Interviewer: What is the target, and where does the binder sit on it?

Designer: It is a DUF2922 domain-containing protein from Bacilli. The binder, a nanobody, is modelled against a largely hydrophobic patch where a helical face meets strands and loops. All structures and binding outcomes here are computer predictions, not laboratory measurements.

Interviewer: The target sequence is: MTSVLEMKFEAANGKILTLSLNDPKPNLTSTDVSNAMQMIINQDVFHLDGAPLAGVKQARLIDKTITDIL

The starting nanobody is: QVQLQESGGGLVQAGGSLRLSCAGSGRISDFLMVAWFRQAPGKEREFVSSIFIDPDLPVYRDSVKGRFTIARDNAANAVYLQMNSLKPEDTAVYYCAAIDKETLKVYWGQGTQVTVSS

Structure prediction before any mutation:
Amino acid sequence: MTSVLEMKFEAANGKILTLSLNDPKPNLTSTDVSNAMQMIINQDVFHLDGAPLAGVKQARLIDKTITDIL
Amino acid sequence: QVQLQESGGGLVQAGGSLRLSCAGSGRISDFLMVAWFRQAPGKEREFVSSIFIDPDLPVYRDSVKGRFTIARDNAANAVYLQMNSLKPEDTAVYYCAAIDKETLKVYWGQGTQVTVSS
């Protein structure tokens, strides 16, 4: 089983920046993820078409399981 | 629990240089990123520079580009901020911060004073 933490940021112009992190620890908390994303927003240097990041859009943990049938 | 410690602050004349270092109890390779923020008296804390770890990708606020350099020193297990061509407006307490790449916890250091006299 593999997992990816997908963190989506919304810029002031509505565009989305996505950061993905492989195999985070299983005990992630929404508080820790939110704090990390906000620290990145507060750097105020990650611009999309001239617009700064304005907020957190979404963060989700995506799990993938592959079962061989043959 | 990660604990970060800044060093290298002090008093310097305008036009001078200082090198700040950020070291912790863990390995730098355990971080997603390490960042420097600063806060002058009566002002809000502001971003200075950051570096994403592995691959090492530096980022700077516009006002320090070309004067400051952030990089990892693997031998010292630290991140440094080389500050050149210092100006009185660079005077502040400089804080190191890091994001753990597995837990996403944010850690902050205690700060080191940088004073630039004219």
């Amino acid at each position: 089983m593999t997992s990816v933490l997908e963190m989506k940021f919304e810029a002031a112009n509505g565009k989305i920046l996505t950061l993905s992190l492989n195999d985070p620890k299983p005990n992630l908390t929404s508080t820790d993820v939110s704090n990390a994303m906000q620290m990145i927003i507060n750097q105020d240097v990650f611009h999309l078409d001239g617009a700064p990041l304005a907020g957190v859009k979404q963060a989700r943990l995506i799990d993938k399981t592959i079962t061989d049938i043959l | 629990q990660v604990q970060l410690q800044e060093s290298g602050g002090g008093l310097v004349q305008a036009g001078g240089s200082l090198r700040l270092s950020c070291a912790g109890s863990g390995r730098i390779s355990d971080f997603l990123m390490v960042a420097w923020f600063r806060q002058a008296p009566g002002k809000e804390r502001e971003f200075v520079s950051s570096i994403f770890i592995d691959p090492d990708l530096p980022v700077y606020r516009d006002s320090v580009k070309g004067r400051f350099t952030i990089a990892r020193d693997n031998a010292a297990n630290a991140v440094y901020l080389q500050m050149n061509s210092l100006k009185p407006e660079d005077t502040a307490v400089y804080y190191c911060a890091a994001i753990d790449k597995e837990t996403l916890k944010v850690y902050w250091g205690q700060g080191t004073q940088v004073t630039v006299s004219s």

Numbering runs sequentially along each chain, without an antibody scheme. How do the two meet?

Designer: The binder's CDR3 lies along the target's helix from Asp32 to Ile40. CDR1, CDR2 and a pair of framework phenylalanines cover the target's stretch from Met39 to Phe46. Each trial alters the working design, meaning the best so far.

Interviewer: The first trial is M33P/E102S. In CDR1, Met33 rests on the target's Met39 and Ile40. In CDR3, Glu102 lies against the target's Lys25, and their backbones share a hydrogen bond. What is the expected binding outcome?

Designer: Probably much diminished binding. No reliable complex emerges. Proline may distort CDR1, and serine offers Lys25 little surface, but the two effects can't be separated.

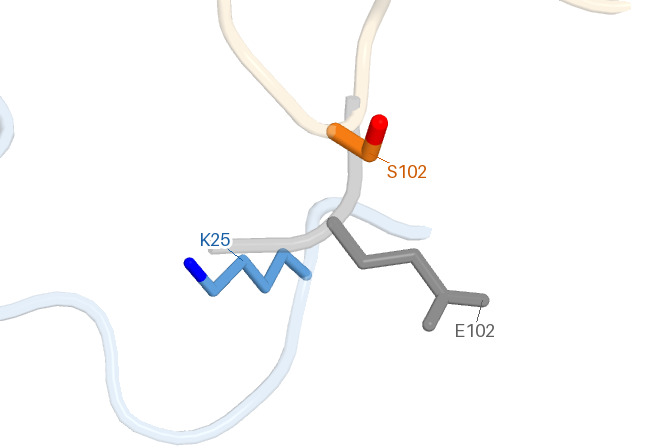
E102S is shown near the target's Lys25, with the old side chain gray, the new one orange and target residues blue, as in every close-up. Throughout, dashed lines are the polar contacts of just the one model drawn; the description keeps to bonds found in a majority of the models.

Interviewer: Next is L104R. In CDR3, Leu104 sits among the target's Leu5, Leu21, Val33 and Ala36. Would this be a step backward?

Designer: Yes, predicted binding worsens sharply, and the model can't place the binder with confidence. Those neighbours form a hydrophobic pocket, where arginine would likely pay heavily to bury its charge.

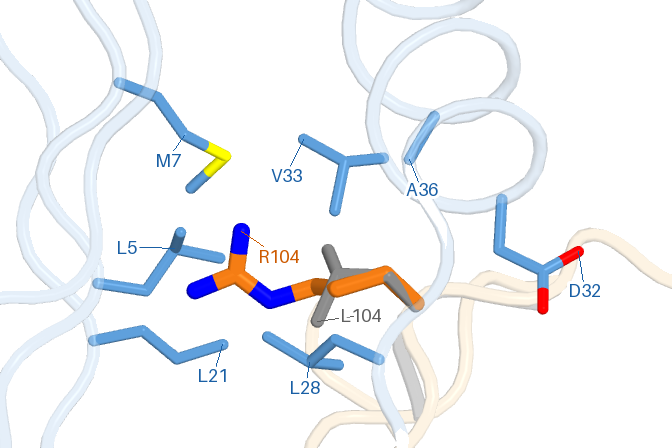
L104R is laid onto the earlier design's pose, among the target's Leu5, Leu21, Val33 and Ala36.

Interviewer: Is L104M, replacing the same leucine in that pocket, an upgrade over the working design?

Designer: No, it's a predicted sideways move. Methionine keeps the target's Leu5, Val33 and Ala36, gives up Leu21, and reaches Met7 and Leu28. A flexible, nonpolar chain seems to fill the space about equally well. Leucine stays.

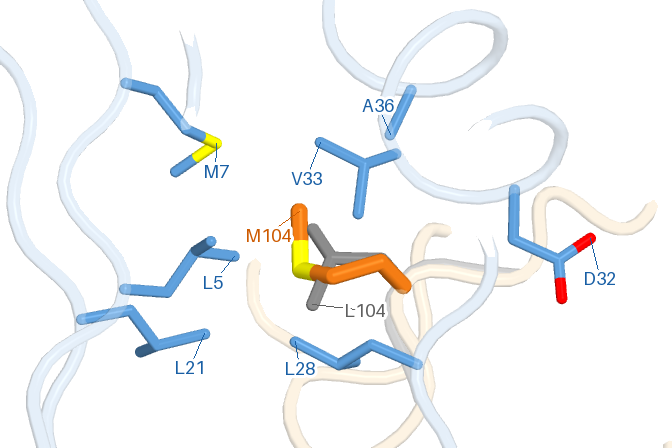
L104M is shown with the target's Leu5, Met7, Leu21, Leu28, Val33 and Ala36.

Interviewer: Now L32F/E102Y. In CDR1, Leu32 only grazes the target's Leu21, while Glu102 has its contact with the target's Lys25. I'm curious whether this leaves the target bound more firmly.

Designer: Yes, more firmly in the prediction, and both substitutions enter the working design. Phe32 settles against Leu21, and Tyr102 keeps the backbone hydrogen bond and the packing with Lys25. The larger ring may close a gap at Leu21, and tyrosine may suit lysine's long hydrocarbon stem, but neither can take the credit alone.

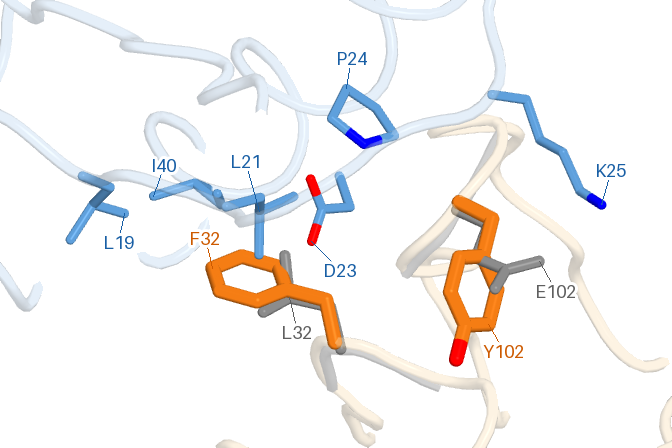
L32F and E102Y are shown with the target's Leu19, Leu21, Pro24 and Lys25.

Interviewer: In CDR3, Lys105 packs against the target's Asp32 and forms a salt bridge with it. Which direction does affinity move with K105E?

Designer: Steeply downward, as modelled. Glu105 puts a negative charge beside Asp32, so attraction presumably becomes repulsion. Farther away, the binder's Val59 also loses touch with the target's Phe46.

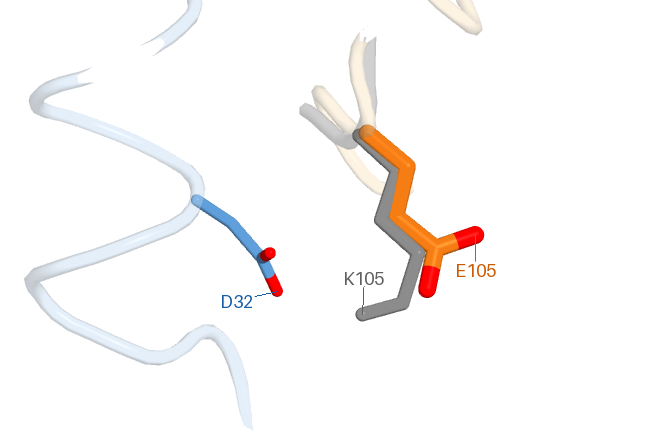
K105E is shown beside the target's Asp32.

Interviewer: F32G removes the binder's ring that now rests on the target's Leu21. What outcome is expected?

Designer: Probably far weaker binding, with no dependable placement on the target. Glycine has no side chain to cover Leu21, and its flexibility may also loosen CDR1.

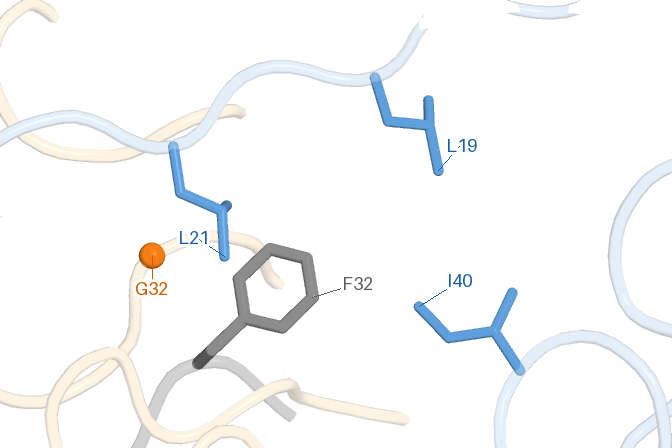
F32G is shown with the target's Leu19, Leu21 and Ile40.

Interviewer: Then comes V59A/L104F. In CDR2, Val59 touches the target's Val45 and Phe46, and Leu104 occupies its hydrophobic pocket. Would this pair set the binder back?

Designer: Yes, predicted binding is much worse. Ala59 keeps Phe46 but loses Val45. Phe104 retains leucine's partners and adds the target's Met7. Elsewhere, the binder's Ala35 and Phe37 lose contact with the target's Met39 and Asn42, respectively. The ring may nudge the binder out of position, or the smaller alanine may leave a gap; either could be responsible.

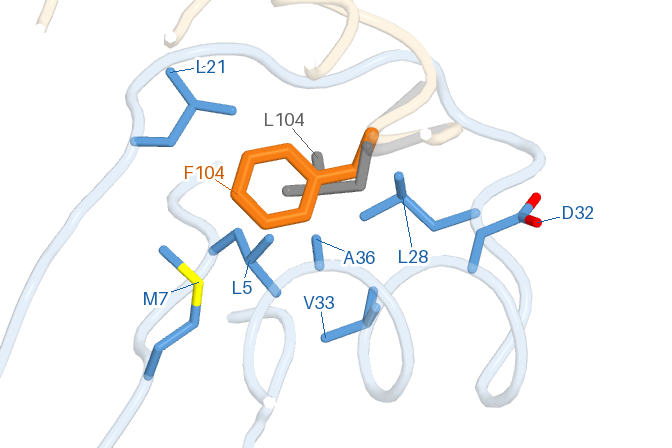
L104F is shown among the target's Leu5, Met7, Leu21, Val33 and Ala36.

Interviewer: F32I/F52T replaces the CDR1 ring on the target's Leu21 and a CDR2 ring on the target's Phe46. Is that an upgrade?

Designer: No, it's a large predicted downgrade, and the binding arrangement becomes uncertain. Both replacements are smaller and branch close to the backbone, so they may fall short of the surfaces the rings cover. Their shares of the loss are unknown.

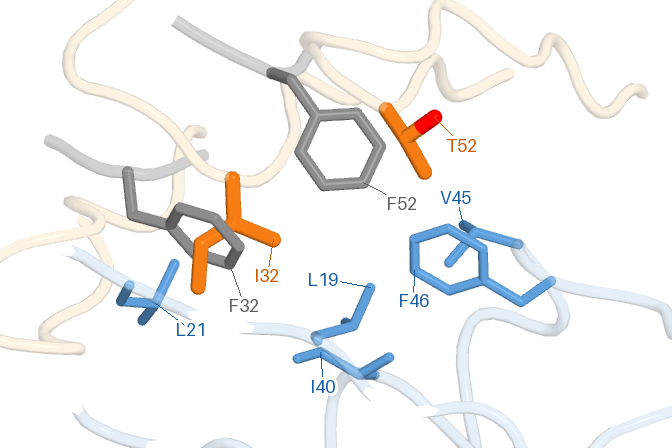
F32I and F52T are shown with the target's Leu21, Ile40, Val45 and Phe46.

Interviewer: In CDR3, Val106 lies against Asn35 and Ala36 on the target's helix. Does V106W leave the target held more firmly?

Designer: No, far less firmly by prediction, and no convincing complex forms. Valine sits close to the helix, where there is probably no room for tryptophan's double ring.

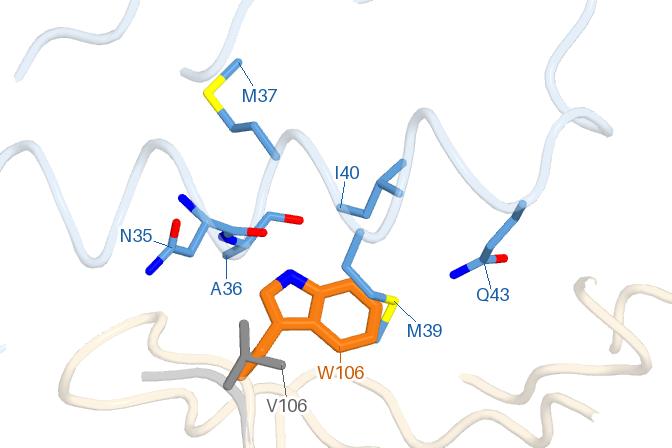
V106W is laid onto the earlier design's pose, near the target's Asn35, Ala36 and Met39.

Interviewer: Also in CDR3, Thr103 just brushes the target's Lys25, Leu28 and Asp32. Which way does affinity move with T103I?

Designer: Upward in the model, so Ile103 joins the working design. It packs against Asn27 and Leu28 in the target's loop, probably because a larger, nonpolar side chain covers that surface better. The binder's Lys105 loses its salt bridge to Asp32, though it stays in contact. That suggests the bridge itself is dispensable, and that K105E suffers mainly from repulsion.

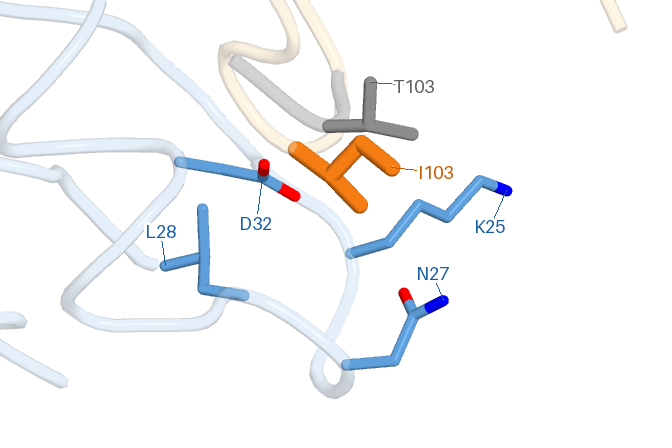
T103I is shown with the target's Lys25, Asn27, Leu28 and Asp32.

Interviewer: I103S/V106W changes that isoleucine on the target's Asn27 and Leu28, along with the valine on the target's Asn35 and Ala36. What do you expect for binding?

Designer: Probably a severe loss, with no trustworthy pose. Serine would likely give up the packing on the loop, but V106W alone already produces such a loss, so this says little about Ser103.

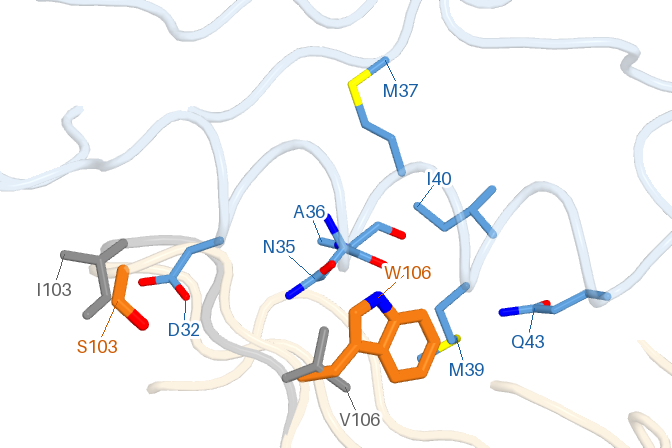
I103S and V106W are laid onto the earlier design's pose, near the target's Asp32, Asn35, Ala36 and Met39.

Interviewer: Next is F32A/I99G. Phe32 covers the target's Leu21, and Ile99 in CDR3 meets the target's Ala36, Met39 and Ile40. Would this be a step backward?

Designer: Yes, a long one in predicted binding. The model no longer settles on how the proteins meet. Both substitutions strip away hydrophobic bulk and plausibly leave cavities, though this trial can't say which matters more.

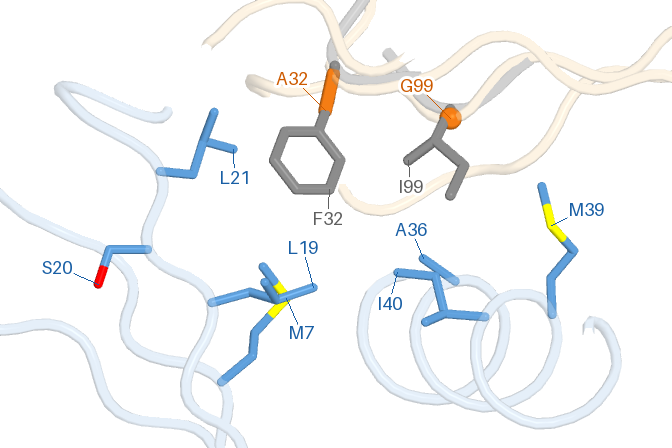
F32A and I99G are laid onto the earlier design's pose, with the target's Leu21, Ala36, Met39 and Ile40.

Interviewer: In the working design, Leu104 now touches the target's Met7 as well as Leu5, Leu21, Val33 and Ala36. Is L104H an upgrade?

Designer: No, it's a steep computed downgrade, without a credible docking position. Histidine's ring nitrogens need hydrogen-bond partners that these side chains can't supply. Taken with arginine and methionine, it suggests the pocket accepts some change in shape but resists polarity.

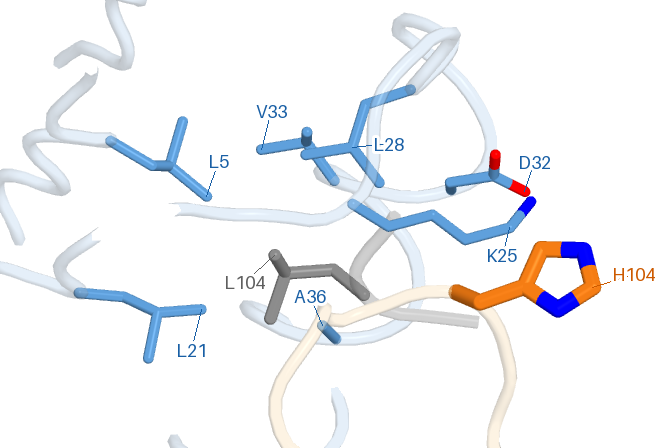
L104H is shown among the target's Leu5, Leu21, Val33 and Ala36.

Interviewer: I99M/L104I changes the isoleucine on the target's Ala36, Met39 and Ile40, together with the leucine in the pocket. I wonder whether the target ends up bound more firmly.

Designer: No, it is predicted to be held much less firmly, and the complex is poorly defined. Both residues remain hydrophobic, so shape is the likely issue. Isoleucine branches earlier than leucine and may fit the pocket badly, while methionine may sit less snugly on the helix. Neither is tried alone.

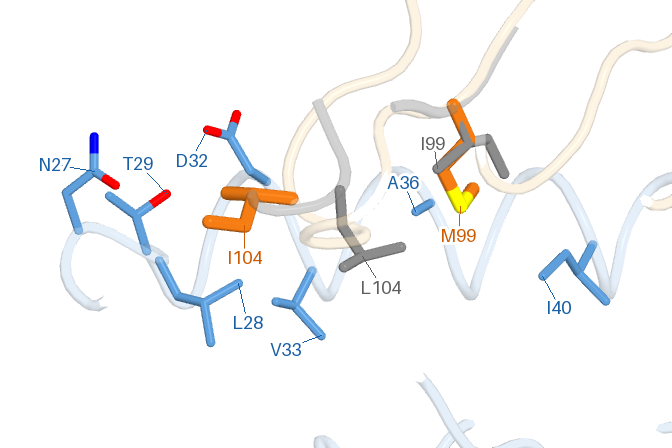
I99M and L104I are laid onto the earlier design's pose, with the target's Asp32, Val33, Ala36 and Ile40.

Interviewer: In CDR2, Ser50 forms a hydrogen bond with the target's Gln43. Where does affinity go with S50A?

Designer: Far downward in the prediction, with no secure fit to the target. Alanine lacks only serine's hydroxyl, so the likely cost is leaving Gln43 without its partner in otherwise hydrophobic surroundings.

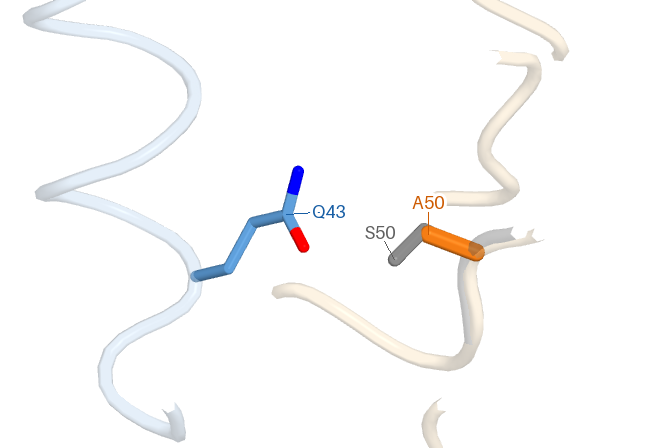
S50A is laid onto the earlier design's pose, beside the target's Gln43.

Interviewer: The binder's Tyr102 lies along the target's Lys25 and shares a backbone hydrogen bond with it. What is the expected outcome of Y102V?

Designer: Probably greatly diminished binding, and the binder's position is left in doubt. Valine could in principle make the same backbone bond, so the side chain seems to matter. Glutamate and tyrosine both extend along Lys25, whereas short, branched valine may miss it or alter the loop's shape.

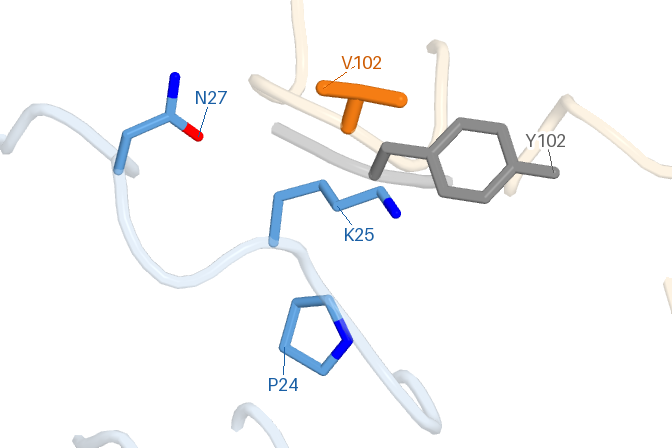
Y102V is shown with the target's Pro24, Lys25 and Asn27.

Interviewer: The binder's Ile103 rests on the target's Asn27 and Leu28. Would I103Y be a step backward?

Designer: No, predicted binding more or less stands still. Tyrosine keeps Asn27 and trades Leu28 for the target's Lys25. The binder's Lys105 regains its salt bridge with Asp32, and its Met33 regains contact with the target's Met39. These gains may simply offset the loss of Leu28. Isoleucine stays.

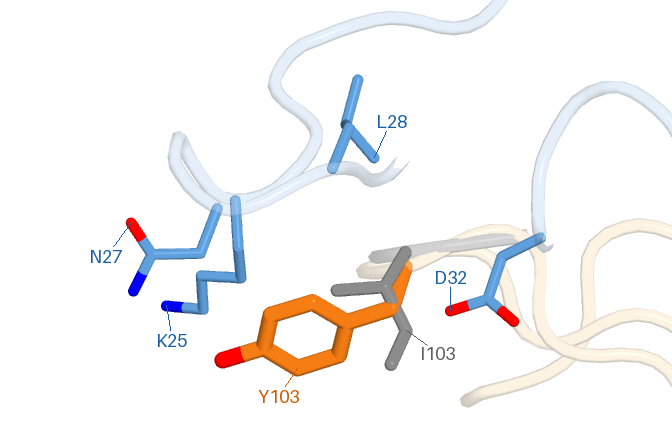
I103Y is shown with the target's Lys25, Asn27, Leu28 and Asp32.

Interviewer: Which design comes out best overall?

Designer: The one carrying L32F/E102Y/T103I. It is predicted to bind far better than the start, although confidence in its modelled interface is only moderate.

Its sequence is: QVQLQESGGGLVQAGGSLRLSCAGSGRISDFFMVAWFRQAPGKEREFVSSIFIDPDLPVYRDSVKGRFTIARDNAANAVYLQMNSLKPEDTAVYYCAAIDKYILKVYWGQGTQVTVSS

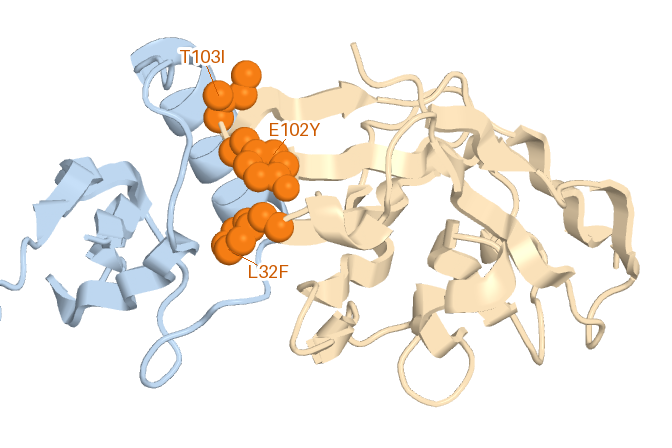
The whole final complex shows the target in pale blue and the binder in pale orange, with side chains that differ from the start as orange spheres.

Interviewer: What does this target want from a binder?

Designer: The predictions favor a closely fitted hydrophobic surface. Binder position 104 suits leucine or methionine in the pocket around the target's Leu5, Met7, Val33 and Ala36, with compact Val106 against the helix. They favor binder Phe32 over the target's Leu21, a long side chain such as tyrosine at 102 along the target's Lys25, and isoleucine or tyrosine at 103 beside the target's Asn27. The binder's Ser50 should keep its hydroxyl for the target's Gln43.

The binder's Met33, Phe52, Val59 and Ile99 cover the target from Ala36 to Phe46 and look worth keeping, though each is changed only in a pair. The predictions argue against polar or charged residues at binder position 104, great bulk at 106, glycine at 32, valine at 102, and a negative charge at 105 facing the target's Asp32.